The target was a DUF2442 domain-containing protein from Cytophagales.

Target sequence: MHAIIDIIHIEPFKLTLKFESGEIRNVDLQKKLIEWGENPKSKFADLKEPKNFLKVKIDPEFQSLVWDNGIDLCPDFLFELGI

Starting antibody Fv, with VH and VL each numbered sequentially: VH: EVQLQQSGAELVRAGSSVKMSCKASGYTFTDYVMNWVKQRPGQGLEWIGYISPKSGRIKYNEKFKGKTTLTVDKSSSTAYMQLRSLTSEDSAVYFCARSKIRPKLLSLEYWGQGTTLTVSS VL: DISMTQGTSSLSARLGDRVTISCRASQDIGLSLNWYQQKPDGTVSLLIYYANKLHSGVPSRFSGSGSGTDYSLTISTLEQEDIATYFCQQVVMAPTTFGGGTKLEIK

Computed backbone of the complex, before any changes:
Amino acid sequence: MHAIIDIIHIEPFKLTLKFESGEIRNVDLQKKLIEWGENPKSKFADLKEPKNFLKVKIDPEFQSLVWDNGIDLCPDFLFELGI
Amino acid sequence: EVQLQQSGAELVRAGSSVKMSCKASGYTFTDYVMNWVKQRPGQGLEWIGYISPKSGRIKYNEKFKGKTTLTVDKSSSTAYMQLRSLTSEDSAVYFCARSKIRPKLLSLEYWGQGTTLTVSS
Amino acid sequence: DISMTQGTSSLSARLGDRVTISCRASQDIGLSLNWYQQKPDGTVSLLIYYANKLHSGVPSRFSGSGSGTDYSLTISTLEQEDIATYFCQQVVMAPTTFGGGTKLEIK
């Protein structure tokens, strides 16, 4: 299980994340946002706007990534997607 | 030993409301999140939502928003789920299930025995 | 929402057989998949989390595998107590969703 403790770098649509284990991973979400945001009514479609994507935060209670529109991604998924 | 003891079976009339309980023991209630899951006869499992006893934060599956209200009583280590405006589609077994706060939950480690709800016309 | 499909709703096998139960996600879920066992009396237990990690107290005859969209639960040597319905669950995002279940019977 991989808790996120820091967002080191953010750019559309990439993140550099530090995990509680001390590991640092680079996560590219561009393909996932295209796939998950195919429906324009999907909240993931909103994150294709760079200004919305950049408003990501670490949830202090769950140590996951959250966006203003309520999207909340599992840290284990992000860890596995990253390199 | 972790235990989640759910309230007994309910037989209720359509249009009414019901509130069922899930009493937790064997662990620190506020260190974990309480989830609720619906299982209709012969069908799969549907996640209803969770409540964090620590923060009071709630997340609903949109399908159940407006139908359900989740609450906790920290002093009795008990989680509650209220279902309103009952129809026959609400007849099901309802489970409470514990998950971790960190990292993000949704792995349902321990389950209650289930509460059977039957809604009559 | 991510949908989960278990293509086989019912499966019969003999004691001692190797049994494999399949689960497919509608999108890549990156190993964020759990397996649950529901016994005939209705009791539900977590078996596997993160696609291939055994939950505490689960017998080693259970294992999980897969990646991307395709996942499997394997029972290496089927025992009488393994009569149950098995569900997969994606835990990438809310709403977390379950497969329709696979009922395992001993023939």

Every structure and binding effect described here was computed, not measured.

Trial 1 changed VL Asp28 to Glu, VL Tyr49 to His and VL Lys53 to Arg. Asp28, in CDR-L1, formed a salt bridge with target Lys32, framework Tyr49 lay against target Met1, and Lys53, in CDR-L2, made no lasting contact. Together the edits improved predicted binding over the starting design and were carried forward as the running best. Glu28 kept the salt bridge, neither His49 nor Arg53 held the target, and a few VH contacts lapsed. The contacts did not explain the gain.

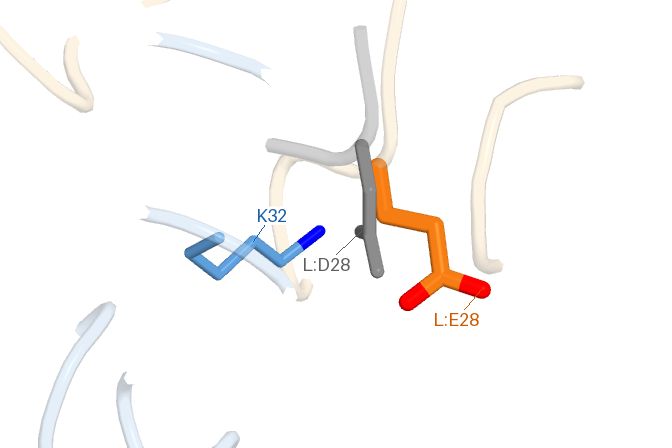
VL Asp28 to Glu beside target Lys32, with the old side chain gray, the new one orange and the target blue. The close-ups each come from a single predicted structure, whose polar contacts are dashed; the discussion ignores those that don't recur across predictions.

Trial 2 changed VH Ser52 to Gly, VH Ser55 to Arg and VL Leu31 to Pro. Both CDR-H2 serines hydrogen-bonded to target Glu61, Ser52 also touched target Phe62, and Leu31 rested on target Glu80. With these edits, the binder was predicted to bind far worse. It had no reliable modelled position. Losing the hydroxyls around the Glu61 carboxylate may have mattered, as may stiffening CDR-L1 with proline.

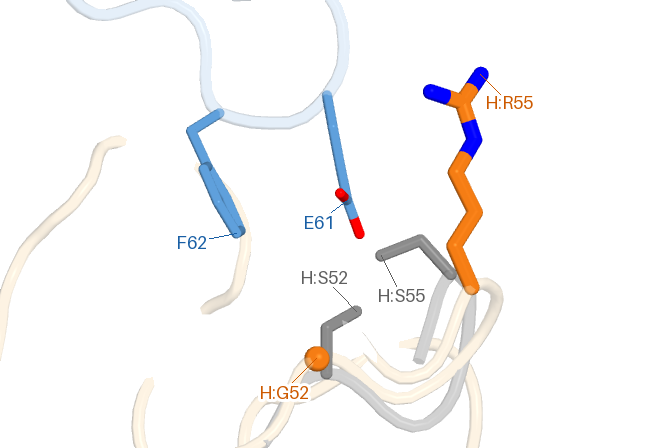
VH Ser52 to Gly and Ser55 to Arg, laid onto the earlier pose near target Glu61 and Phe62.

Trial 3 changed VH Ile101 to Met in CDR-H3, where the isoleucine packed against target Glu61 and Phe62. This edit made the binder superior to the running best in predicted binding, and it was kept. Met101 lay on Phe62, and nearby VH Pro103 gained contact with target Pro75. A flexible, unbranched side chain probably fitted the aromatic ring while letting the loop settle.

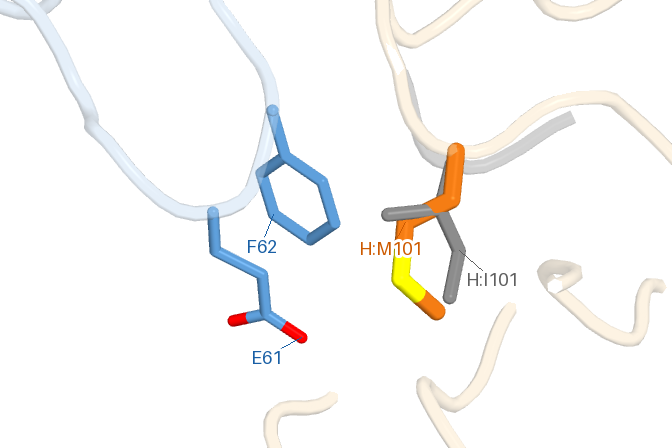
VH Ile101 to Met beside target Glu61 and Phe62.

Trial 4 changed VH Lys59 to Tyr, VH Arg102 to Phe and VL Val92 to Phe. Lys59 hydrogen-bonded to the backbone of target Gly70. Arg102 did the same at target Pro60 and Glu61 and touched target Gln63. Val92, in CDR-L3, made a backbone hydrogen bond with target Cys74 and packed against target Phe77. The modelled variant engaged the target far less strongly than the running best did, and its placement was uncertain. Aromatic rings may have been too bulky here, or poor substitutes for flexible hydrogen-bond donors.

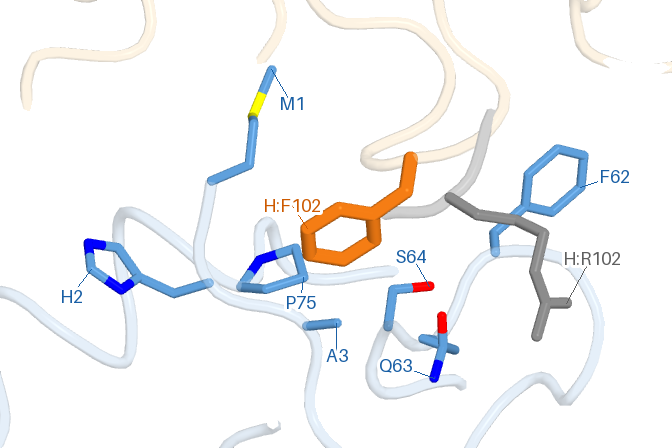
VH Arg102 to Phe, with target residues including Phe62, Gln63 and Ser64.

Trial 5 changed VH Ser55 to Lys, VL Gln27 to Tyr and VL Val92 to Met. Ser55 hydrogen-bonded to target Glu61, Gln27 hydrogen-bonded to and lay against target Trp36, and Val92 held target Cys74 and Phe77. Predicted binding was much lower. Lys55 touched Glu61 without forming a salt bridge, and Tyr27 made no lasting contact. Met92 retained the valine's contacts and also reached Trp36, so the lost hydrogen bonds seemed the likelier cause.

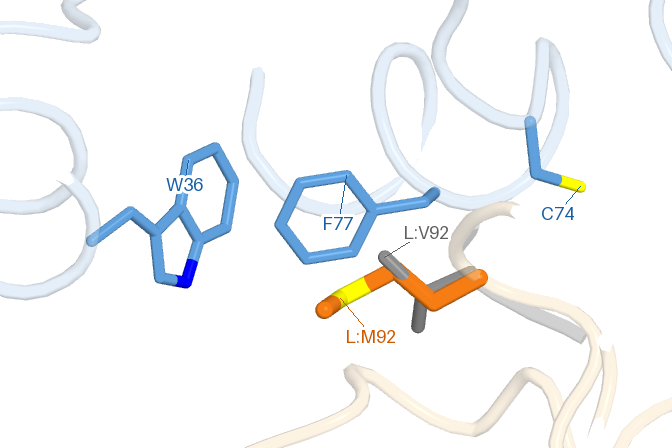
VL Val92 to Met among target Trp36, Cys74 and Phe77.

Trial 6 changed VH Ser55 to Arg, VH Met101 to His and VH Pro103 to Glu. Ser55 bonded to target Glu61, Met101 lay on target Phe62, and Pro103 nestled against target Met1, His2, Ala3 and Pro75. The edits sharply reduced predicted binding, and no dependable complex emerged. Besides removing the serine hydroxyl, they put polar groups on largely nonpolar surfaces and removed a proline that probably shaped CDR-H3.

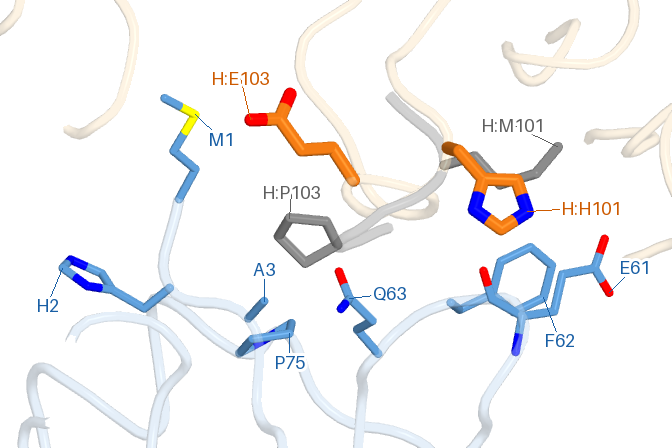
VH Pro103 to Glu and Met101 to His, laid onto the earlier pose near target Met1, His2, Ala3, Phe62 and Pro75.

Trial 7 changed VL Glu28 to Gln, VL Ser32 to Asp and VL Val92 to Pro. In the running best, Glu28 only grazed target Lys32 and Phe77, Ser32 grazed Phe77, and Val92 packed on that ring and bonded to the target Cys74 backbone. So edited, the binder was expected to bind far worse, and it could not be placed with confidence. Proline lacks a backbone NH and may have disrupted the Cys74 pairing, while Asp32 may have been repelled by target Asp76.

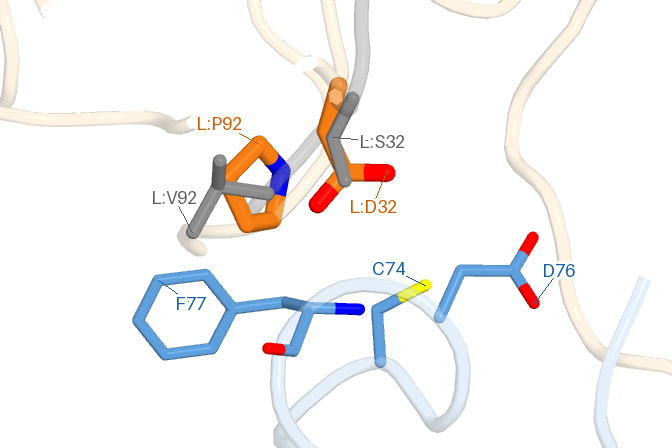
VL Val92 to Pro and Ser32 to Asp near target Cys74, Asp76 and Phe77.

Trial 8 changed VL Tyr50 to Lys in CDR-L2. The tyrosine lay against target Glu80 and hydrogen-bonded to it. In predicted binding, the variant was about on par with the running best, which kept its tyrosine. Lys50 formed a salt bridge with target Asp76 instead, apparently an even trade between neighbouring acids.

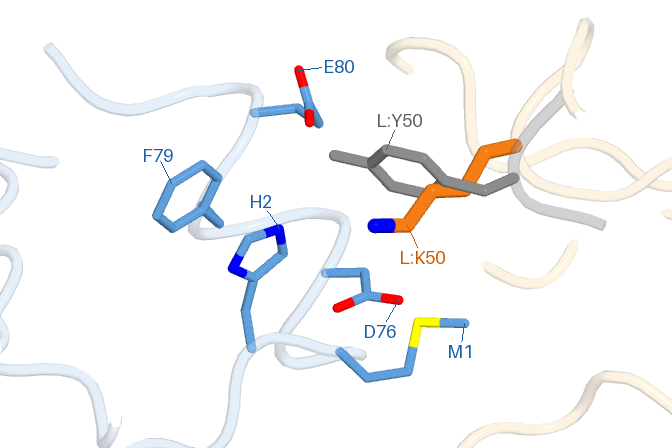
VL Tyr50 to Lys, with target residues including Asp76, Phe79 and Glu80.

Trial 9 changed VH Val33 to Phe, VH Ser52 to Tyr and VL Ser32 to Tyr. Val33, in CDR-H1, brushed target Phe62, Ser52 contacted target Glu61 and Phe62, and Ser32 brushed target Phe77. The variant was predicted to engage the target far less strongly than the running best did. Its position was unresolved, but large, rigid rings may have crowded spaces that had accommodated small residues.

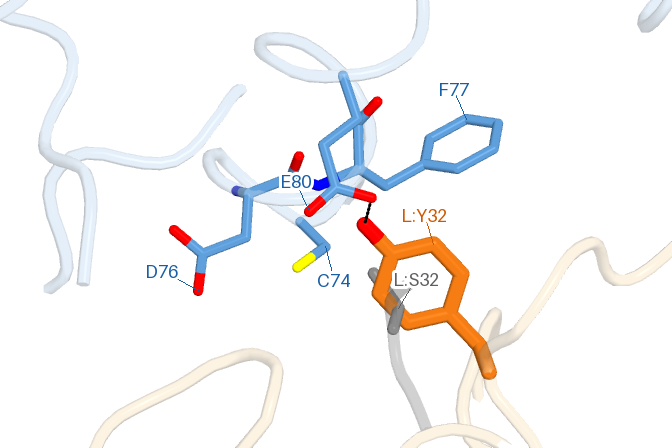
VL Ser32 to Tyr near target Cys74, Asp76, Phe77 and Glu80.

Trial 10 changed VH Arg102 to Lys, VH Pro103 to Arg and VH Leu105 to Met. Arg102 bonded to the backbone of target Pro60 and Glu61, Pro103 lay against the target's N-terminus and Pro75, and Leu105 touched target Met1. Computed binding was much lower. Lys102 touched target Phe62 and Gln63, Arg103 kept the N-terminal contacts but lost Pro75, and Met105 moved to Phe62. The unedited VH Lys104 also lost its backbone hydrogen bond with Phe62, suggesting that the loop had shifted, possibly for want of its proline.

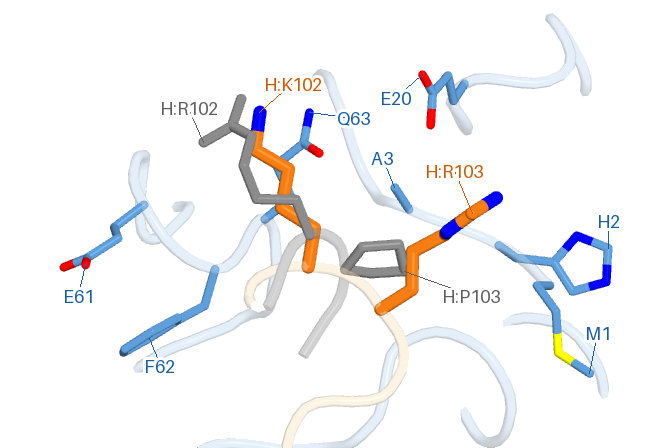
VH Pro103 to Arg and Arg102 to Lys, with target residues including Met1, His2, Ala3, Phe62 and Gln63.

Trial 11 changed VH Ser55 to Asp, VL Ile29 to Ser and VL Gly30 to Pro. Ser55 hydrogen-bonded to target Glu61, while Ile29 and Gly30 skimmed target Phe77, with Gly30 also near target Glu80. These edits greatly reduced predicted binding and left no trustworthy pose. Asp55 would have set one carboxylate against another, and the VL edits may have reshaped CDR-L1.

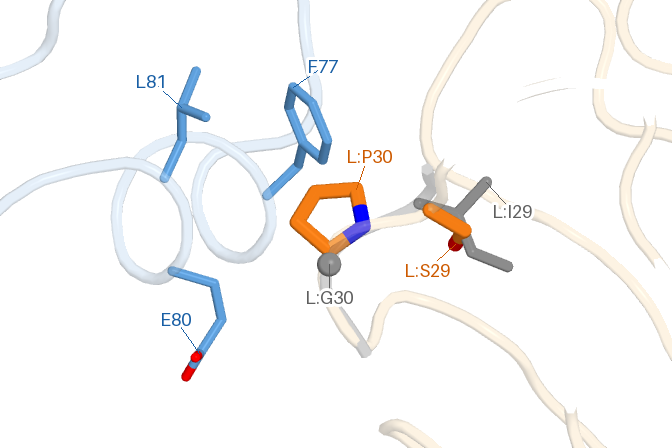
VL Gly30 to Pro and Ile29 to Ser, laid onto the earlier pose near target Phe77, Glu80 and Leu81.

Trial 12 changed VH Lys104 to Ser, VH Leu105 to Pro and VL Leu31 to Ile. Lys104 packed against target Phe62, bonded to its backbone and formed a salt bridge with target Asp72. Leu105 touched target Met1, and Leu31 touched target Glu80. With these edits, the binder was predicted to bind far worse. Ile31 kept its contact, but Ser104 merely grazed target Cys74 and Pro105 grazed Phe62. New contacts from VH Arg102 and VL Glu28 apparently could not offset losing the CDR-H3 anchor.

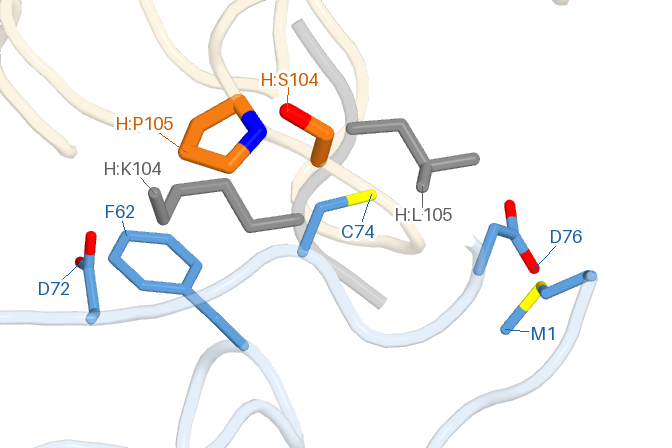
VH Lys104 to Ser and Leu105 to Pro, with target residues including Met1, Phe62, Asp72 and Cys74.

Trial 13 changed VL Ser32 to Gly, at a position that only lightly touched target Phe77. The edit made the binder inferior to the running best in predicted binding. Gly32 had no lasting contact, and VL Met93 lost target Leu73, although VL Tyr50 gained a hydrogen bond to the target Asp76 backbone. Removing even this small side chain may have left a gap or loosened the loop.

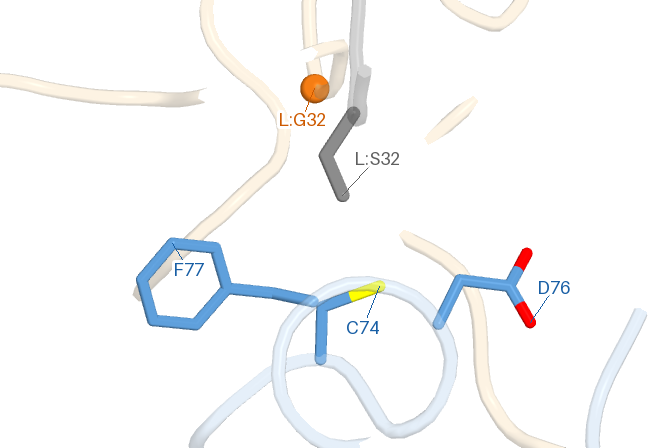
VL Ser32 to Gly near target Cys74, Asp76 and Phe77.

Trial 14 changed VH Ser52 to Ala, VH Ser55 to Tyr and VH Lys104 to Val. The serines hydrogen-bonded to target Glu61, and Lys104 held target Phe62 and Asp72. The modelled variant engaged the target far less strongly than the running best did. Ala52 touched Phe62, Tyr55 touched Glu61, and Val104 kept both the packing and the backbone bond with Phe62. The serine hydrogen bonds and the Asp72 salt bridge were gone, suggesting that packing alone could not satisfy these acids.

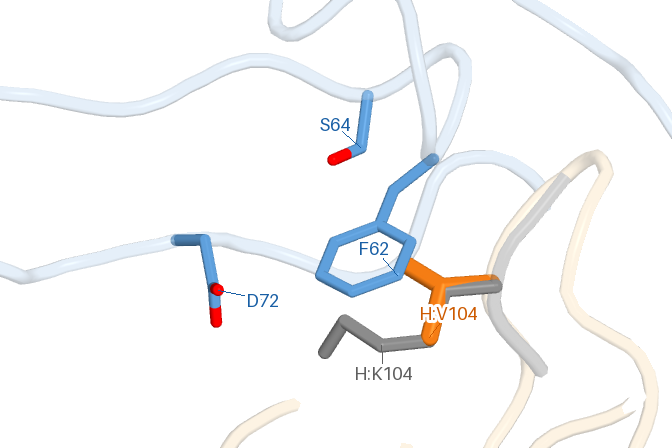
VH Lys104 to Val beside target Phe62, Ser64 and Asp72.

Trial 15 changed VL Met93 to Gly in CDR-L3. The methionine sat against target Trp36, Phe44 and Leu73. Predicted binding was much lower. Gly93 only skimmed target Asp72, Leu73 and Cys74, although VL Ile2 now reached Trp36. This edit stood alone, so it gave good evidence that the hydrophobic patch needed a substantial side chain.

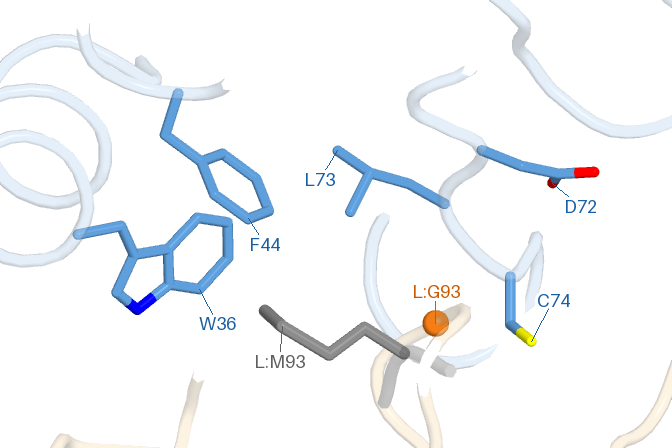
VL Met93 to Gly among target Trp36, Phe44, Asp72, Leu73 and Cys74.

Trial 16 changed VH Arg102 to Lys, VL Ser32 to Met and VL Met93 to Phe. Arg102 bonded to the backbone of target Pro60 and Glu61 and touched target Gln63, Ser32 grazed target Phe77, and Met93 covered target Trp36, Phe44 and Leu73. The edits improved predicted binding and were carried forward. Lys102 lay against Glu61 and Gln63 without the arginine's hydrogen bonds. Met32 spread across target Cys74, Asp76 and Phe77, and Phe93 occupied the methionine's patch. Fuller nonpolar packing was a plausible reason, though no edit was isolated. Lys102 had also appeared in trial 10, which suggested that the other edits had caused the loss there.

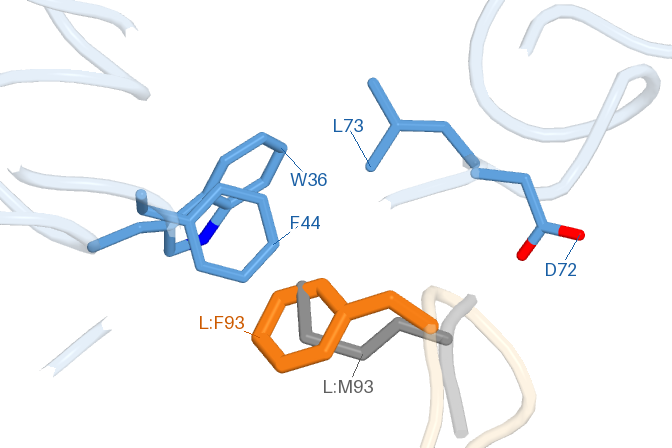
VL Met93 to Phe among target Trp36, Phe44, Asp72 and Leu73.

That variant was the best design overall, with a confidently modelled interface and far better predicted binding than the start. It carried VH Met101 and Lys102 with VL Glu28, Met32, His49, Arg53 and Phe93.

Its sequence was: VH: EVQLQQSGAELVRAGSSVKMSCKASGYTFTDYVMNWVKQRPGQGLEWIGYISPKSGRIKYNEKFKGKTTLTVDKSSSTAYMQLRSLTSEDSAVYFCARSKMKPKLLSLEYWGQGTTLTVSS VL: DISMTQGTSSLSARLGDRVTISCRASQEIGLMLNWYQQKPDGTVSLLIHYANRLHSGVPSRFSGSGSGTDYSLTISTLEQEDIATYFCQQVVFAPTTFGGGTKLEIK

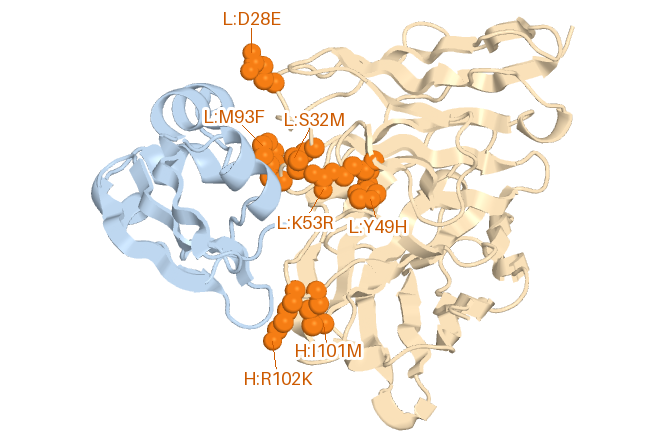
The whole final complex, with the target pale blue, the binder pale orange and the side chains that differ from the start as orange spheres.

The predictions favored a binder that filled the target's nonpolar patches and gave its acids well-placed partners. Single edits supported a large hydrophobic residue at VL 93, against target Trp36, Phe44 and Leu73, and methionine at VH 101, on target Phe62. At VL 32, beside target Phe77, the best design used flexible methionine, whereas glycine and the variants containing Asp or Tyr fared worse. Tyr and Lys served about equally at VL 50, facing target Asp76 and Glu80.

Evidence from combined edits was less certain. It favored keeping the small hydroxyls of VH Ser52 and Ser55 on target Glu61, VH Pro103 against the target's N-terminus and Pro75, VH Lys104 on target Asp72, and VL Gln27 on target Trp36. The best design also kept the backbone bonds from VH Lys104 to target Phe62 and from VL Val92 to target Cys74, along with the salt bridges from the never-edited VH Arg57 to target Asp59 and Glu61. The predictions argued against trimming contact residues to glycine, adding prolines to the binding loops, forcing aromatic rings into small sites, and placing new acids opposite the target's own.